# Predicted effects of nanobody mutations on binding to a DUF3846 protein

The target is a DUF3846 domain-containing protein from Eubacteriales, possibly one domain of it: MKAIRKKPGCEPELIDIDNTLAALQTEVEGYIEVITLPYGAALICNEEGRILGLSDNGRVCGVDVVGTVLIVGTKGEEFCDVSPIDGFVEVLRHG

The starting binder is a 121-residue nanobody (VHH): QVQLQESGGGLVQAGGSLRLSCAASRSDLKFLDTNWYRQPPGMQRELVATILRRGITIYADSVKGRFTISRDRARNTVYLQMNSLKPEDTGVYYCNAQYLDAEPLKLLSYWGQGTQVTVSS

Modelled complex:
Amino acid sequence: MKAIRKKPGCEPELIDIDNTLAALQTEVEGYIEVITLPYGAALICNEEGRILGLSDNGRVCGVDVVGTVLIVGTKGEEFCDVSPIDGFVEVLRHG
Amino acid sequence: QVQLQESGGGLVQAGGSLRLSCAASRSDLKFLDTNWYRQPPGMQRELVATILRRGITIYADSVKGRFTISRDRARNTVYLQMNSLKPEDTGVYYCNAQYLDAEPLKLLSYWGQGTQVTVSS
């Protein structure tokens, strides 16, 4: 599935990632937390990121985040391709 | 399956306050992320506030500083305290609970029936 990945100190990037828990956990380097975003999107971040001391990664839609984050889409109970792409890239660039 | 029941809606004058309640049954709220949504007349449903299962709270910009989401674990209930209400806050308010299921990977979602909030000028 298409996701937007934002690493601390890096530009947002469009990636293709398996729609599995293991793939998501690998990207955020731990257990995941899912935060609802506008347009049916979801923000995926490390659930224990502050305990683990992960680097600050700005603010996304009012949420202060640490470590690598992903934005994916949702359709029903499934994660899916992120949409819109340009809008969320801009949110992540300016957060 | 999680069941959610909203209450506390009504008619209030601008500047007034209301407290909405979302009572959960058949699951403990400590396992769930809970959201309040609202649907203004003729518009799409929009996210208003979130309380994550770990207790972190998140607010839409339009309600920040006026609304407070909280949880009472003893009553298995999430509240939305709405102060300084404006006519723009009028709509049907929905409670939503989410659970991340690992296998298969799903974000399970449960909705209440909604409660009407009407703010008159």

Residues are numbered sequentially along each chain, without an antibody numbering scheme. The site combines a hydrophobic patch on the target (Leu21, Ile32, Val34, Phe79), a strand carrying Glu33, Ile35 and Thr36, and the acidic Glu47, Glu77 and Glu78. Initially, the binder's CDR3 covers the patch, while Arg53 and Arg54 of CDR2 form salt bridges with target Glu47 and Glu33, respectively.

All structures and binding outcomes here come from computation and await experimental testing. Each mutant is compared with the parent, meaning the best design up to that point.

## 1. L100R

L100R in CDR3 causes a large predicted loss. Binder Leu100 rests against target Ile32, Val34 and Phe79, whereas the arginine mutant has no reliable bound pose. Burying a charge among these nonpolar side chains is probably too costly.

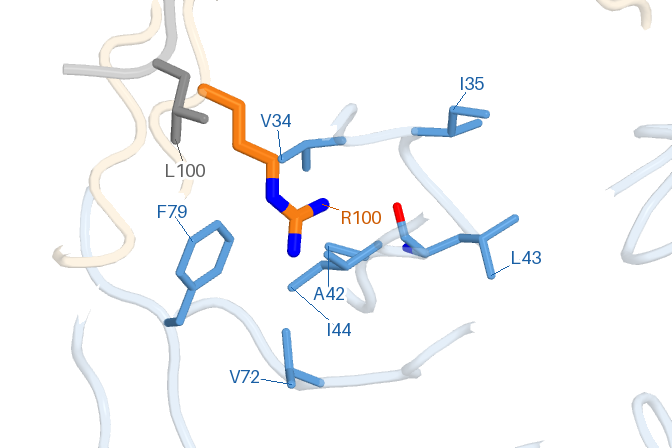
L100R is overlaid on the parent's pose near target Val34, Ile35 and Phe79, with the old side chain gray, the new one orange and target residues blue. Dashes in these pictures mark polar contacts in a single prediction; the discussion ignores those that don't recur across predictions.

## 2. L105M

With L105M in CDR3, the ranking is essentially unchanged, and the parent stays. Methionine retains leucine's contacts with target Thr20, Leu21 and Phe79 and also reaches Asn19 and Leu24. Binder Lys106 gains contact with target Glu77, but binder Leu107 loses Phe79, which may offset the additions.

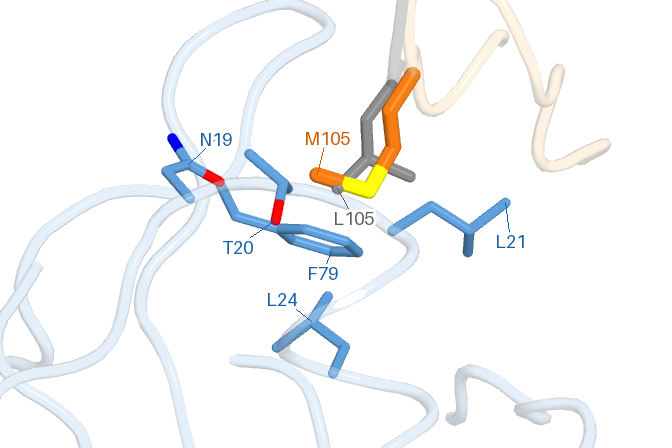
L105M is shown with target Asn19, Thr20, Leu21, Leu24 and Phe79.

## 3. Y99A and A102E

The CDR3 changes Y99A and A102E give a predicted gain, and this mutant becomes the parent. Position 99 has no lasting target contact with either residue. Binder Glu102 lies against target Leu21, which alanine only grazed, plausibly using the nonpolar stem of its side chain. A potentially repulsive approach between framework Lys64 and target Arg59 also disappears. Either change could be responsible.

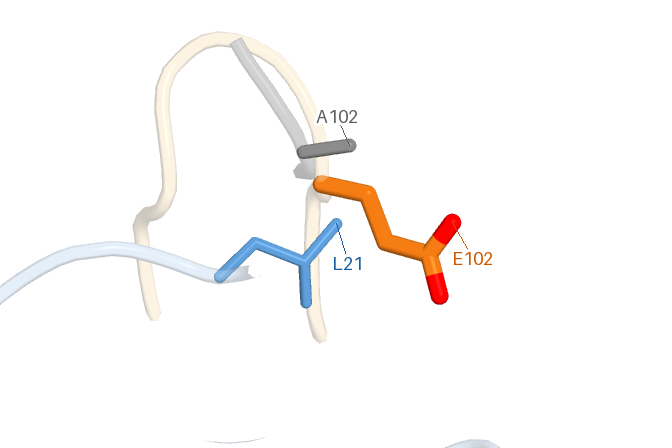
A102E is shown beside target Leu21.

## 4. L100F and L107Y

When CDR3 receives L100F and L107Y, the modelled interface deteriorates sharply. Both aromatic residues keep the leucines' partners on the target: Ile32, Val34 and Phe79 for position 100, and Val34, Phe79 and the Glu77 backbone for position 107. However, the pose moves, separating binder Ile58 from target Val63 and breaking a backbone hydrogen bond from binder Ser109 to target Glu77. One or both rings may be too bulky for the original fit.

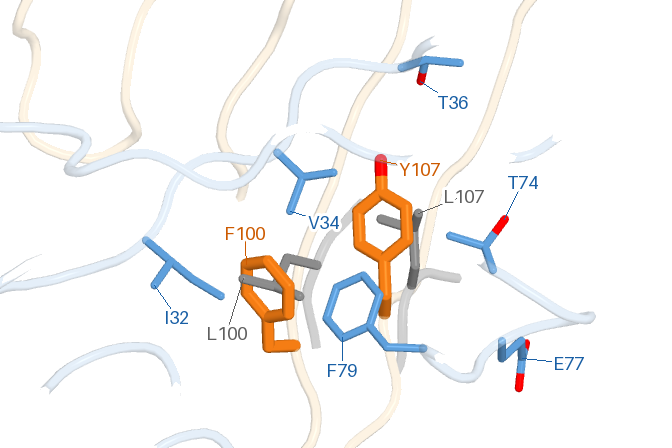
L100F and L107Y are shown with target Ile32, Val34, Glu77 and Phe79.

## 5. L52M and L100H

The mutant combining L52M in CDR2 with L100H ranks far lower. No dependable pose emerges. In the parent, Leu52 contacts target Ile35 and Leu100 sits on the hydrophobic patch. A polar imidazole probably suits that patch poorly, although the methionine may also contribute.

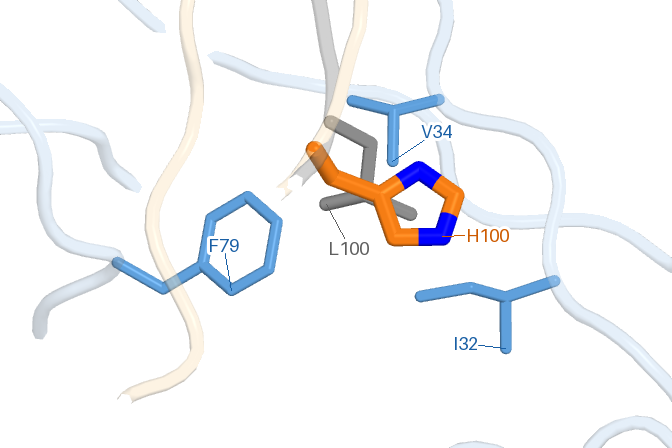
L100H is shown with target Ile32, Val34 and Phe79.

## 6. D33Y and L107Y

D33Y in CDR1 together with L107Y produces a large predicted loss. The binder's placement becomes uncertain. Its Asp33 only brushes target Val34, against which its Leu107 also packs, so two tyrosines could crowd this area. Both mutants containing Tyr107 fare poorly, but neither tests it alone.

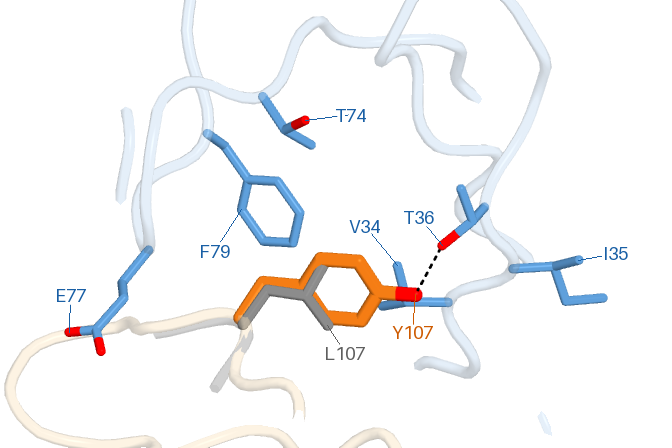
L107Y is shown with target Val34, Thr74, Glu77 and Phe79.

## 7. I58L and L107M

With I58L in CDR2 and L107M, the binder is predicted to bind much more weakly. Leu58 still touches target Val63, and Met107 preserves the packing on target Val34 and Phe79 and the backbone hydrogen bond to Glu77. The contacts do not explain this result.

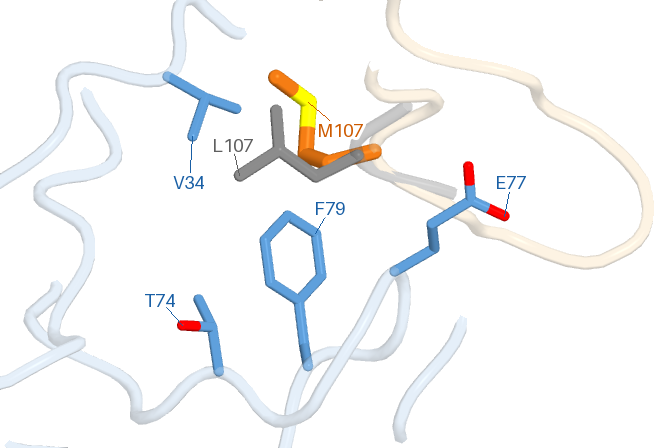
L107M is shown with target Val34, Thr74, Glu77 and Phe79.

## 8. Q98L and E102L

The modelled interaction gets much weaker with Q98L and E102L in CDR3. Leucine cannot make the hydrogen bond that binder Gln98 forms with target Thr36, while Leu102 maintains contact with target Leu21. The pose shifts, and binder Leu108 settles against target Glu77 as binder Ser109 loses its backbone bond to that residue. The lost hydrogen bonds may matter in this parent, but the two changes are not separated.

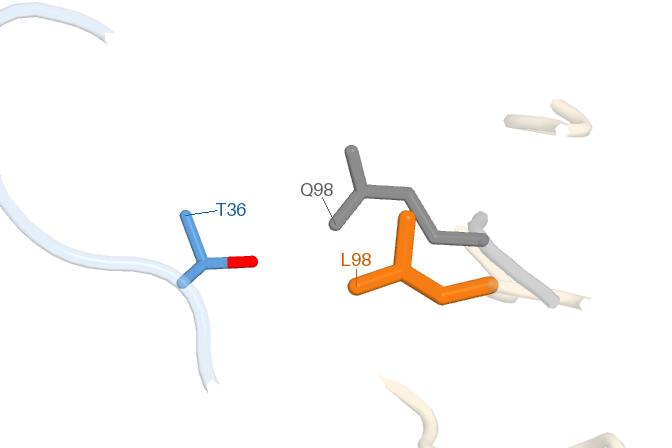
Q98L is shown beside target Thr36.

## 9. Q98H and E102W

Q98H paired with E102W also ranks far lower. No credible complex is obtained. Histidine may not reproduce glutamine's hydrogen bond to target Thr36, and tryptophan may be too large beside target Leu21.

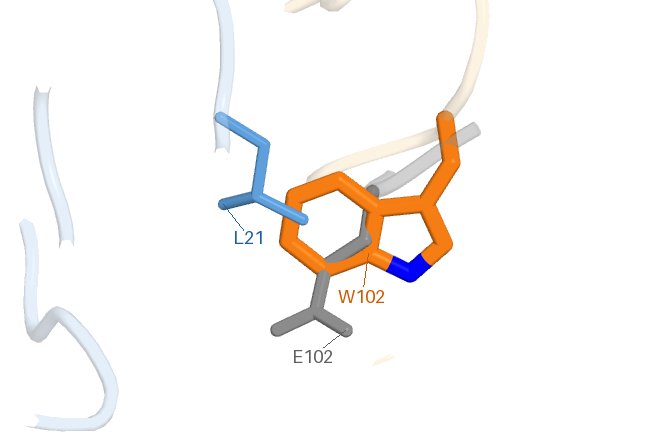
E102W is shown beside target Leu21.

## 10. N35M and L108M

N35M in CDR1 and L108M in CDR3 leave predicted binding about level, so neither is kept. Binder position 35 remains in marginal contact with target Thr36. Met108 packs more fully than leucine against target Glu77, without evident benefit.

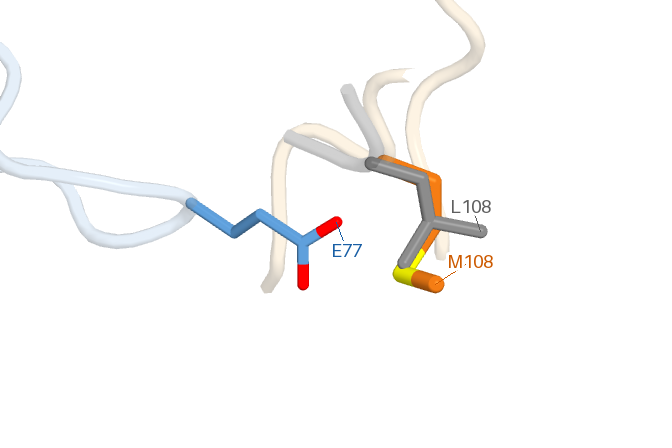
L108M is shown beside target Glu77.

## 11. L105W and S109V

A large predicted loss follows the CDR3 changes L105W and S109V. The mutant lacks a well-defined pose. Tryptophan may overfill the space that binder Leu105 occupies among target Thr20, Leu21 and Phe79. Valine could in principle keep Ser109's backbone bond to target Glu77, but its branching might disturb the loop.

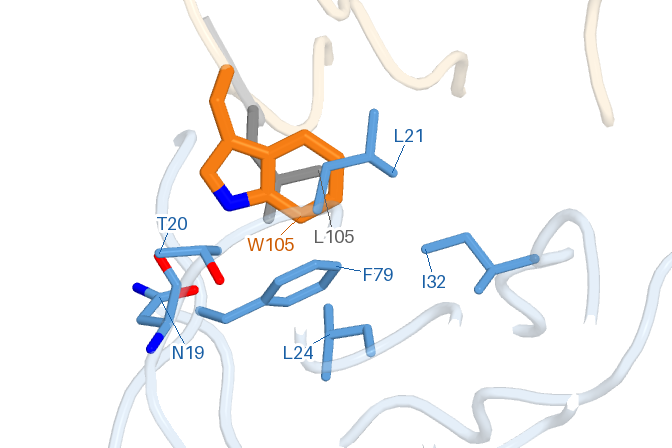
L105W is shown with target Thr20, Leu21, Leu24, Ile32 and Phe79.

## 12. K106I and L107T

The modelled interface deteriorates severely with K106I and L107T in CDR3. Again, no pose is trustworthy. Isoleucine removes a positive charge that lies near target Glu77 and Glu78, though it touches them only lightly in this parent. Threonine, shorter and more polar than leucine, would probably cover target Val34 and Phe79 less well.

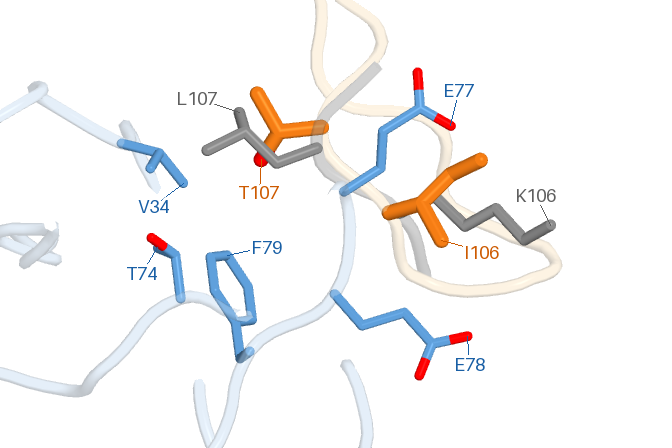
K106I and L107T are shown with target Val34, Glu77, Glu78 and Phe79.

## 13. D33E and L108N

The mutant carrying D33E and L108N is predicted to bind far more weakly. It cannot be placed with confidence. Binder Asp33 and Leu108 make only glancing contacts, with target Val34 and Glu77 respectively, so these offer little explanation.

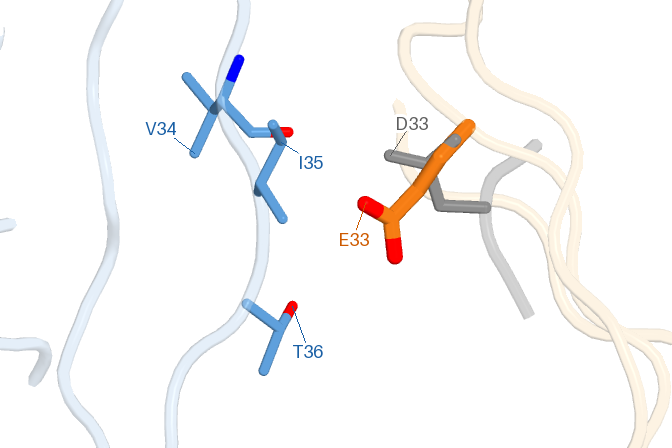
D33E is shown with target Val34, Ile35 and Thr36.

## 14. L32I and L108P

With L32I in CDR1 and L108P, the modelled interface improves, giving a new parent. Binder Ile32 packs against target Val34, where leucine had no stable contact. Pro108 stays at the fringe of target Glu77 and may stiffen CDR3.

The pose also rearranges. Binder Lys30 forms a salt bridge with target Glu47, binder Arg53 packs against target Glu33, and binder Asp33 replaces Gln98 as the hydrogen-bond partner of target Thr36. Binder Leu52 and Ile58 leave target Ile35 and Val63. Closer engagement of CDR1 plausibly outweighs these losses, although neither change can be credited alone.

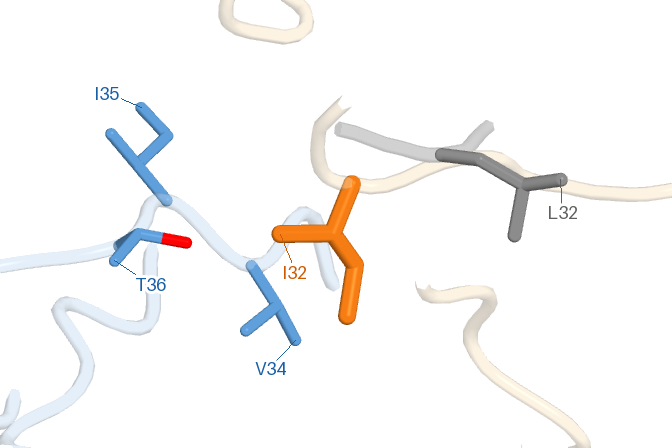
L32I is shown near target Val34, Ile35 and Thr36, with the old binder overlaid on the new pose.

## 15. F31L

F31L in CDR1 ranks higher and is carried forward. Neither residue makes a persistent target contact, so the effect is probably indirect, through the loop's shape. Binder Lys30 gains a hydrogen bond to the backbone of target Ile32, and binder Asp33 and Arg53 pack against target Thr36 and Ile35, respectively. Binder Arg54 loses its packing against target Glu33.

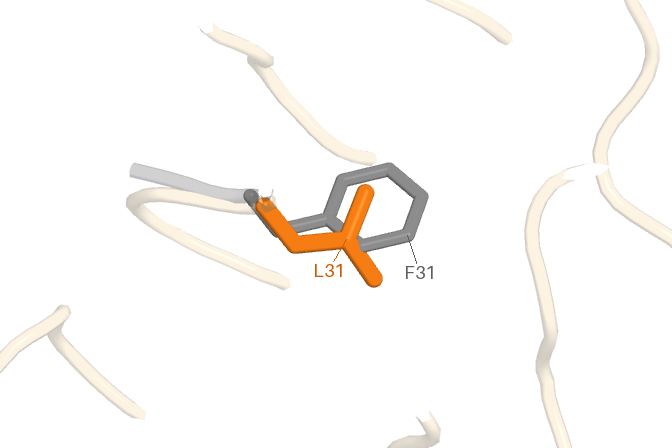
F31L is shown with no target residue close enough to be drawn.

## 16. I56T, I58N, Q98L and L105F

Combining I56T and I58N in CDR2 with Q98L and L105F makes the modelled interaction stronger, and all four are kept. Binder positions 56 and 58 stay clear of the target. Phe105 keeps leucine's contacts and adds target Leu24 and Ile32, while binder Arg54 regains its packing against target Glu33. Fuller coverage of the hydrophobic patch is a plausible but unisolated cause.

Q98L was part of a large predicted loss in mutant 8. Here Gln98 has already given up its hydrogen bond to target Thr36, so replacing it probably costs little.

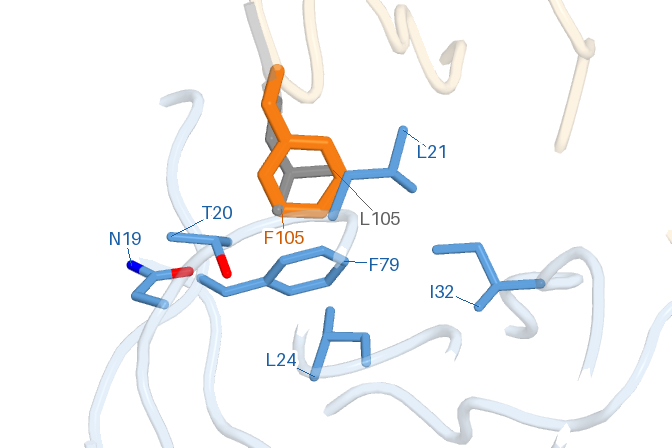
L105F is shown with target Thr20, Leu21, Leu24, Ile32 and Phe79.

## Final design and preferences of the site

Mutant 16 is the best design overall, ranking far above the start with a confidently predicted interface. It carries F31L, L32I, I56T, I58N, Q98L, Y99A, A102E, L105F and L108P.

Its sequence is: QVQLQESGGGLVQAGGSLRLSCAASRSDLKLIDTNWYRQPPGMQRELVATILRRGTTNYADSVKGRFTISRDRARNTVYLQMNSLKPEDTGVYYCNALALDEEPFKLPSYWGQGTQVTVSS

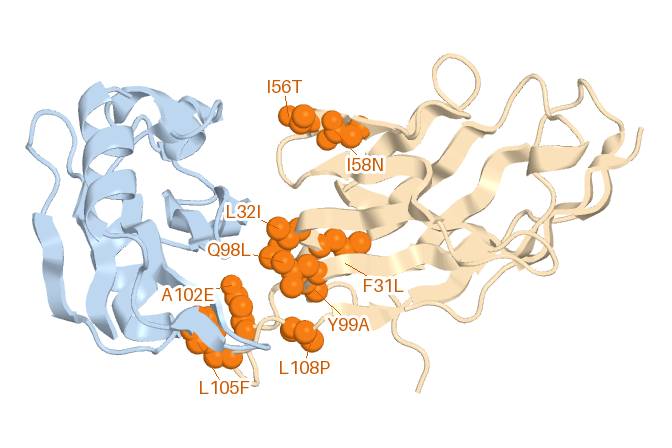
The final complex is shown with the target pale blue, the binder pale orange and the side chains that differ from the start as orange spheres.

The predictions favor well-fitted nonpolar side chains over the target's hydrophobic patch. Binder Leu100 covers target Ile32 and Val34, and binder Ile32 also meets Val34. Binder Phe105 spans target Thr20, Leu21, Leu24, Ile32 and Phe79, with binder Glu102 alongside Leu21. Binder Leu107 packs against target Thr74, Glu77 and Phe79 and shares a backbone hydrogen bond with Glu77.

Around the patch, they favor positive charges facing the target's glutamates: Lys30 for Glu47, Lys106 for Glu78, and Arg53, Arg54 and framework Arg73 for Glu33. Target Thr36 has a hydrogen-bond partner in every retained pose where one is identified, ultimately binder Asp33.

The clearest thing to avoid is arginine at binder position 100. Every other replacement of Leu100, Leu107 or Asp33, and tryptophan at 102 or 105, also accompanies a large predicted loss, though always alongside a second change. Extra contacts alone, as with methionine at 105 or 108, do not ensure a predicted gain.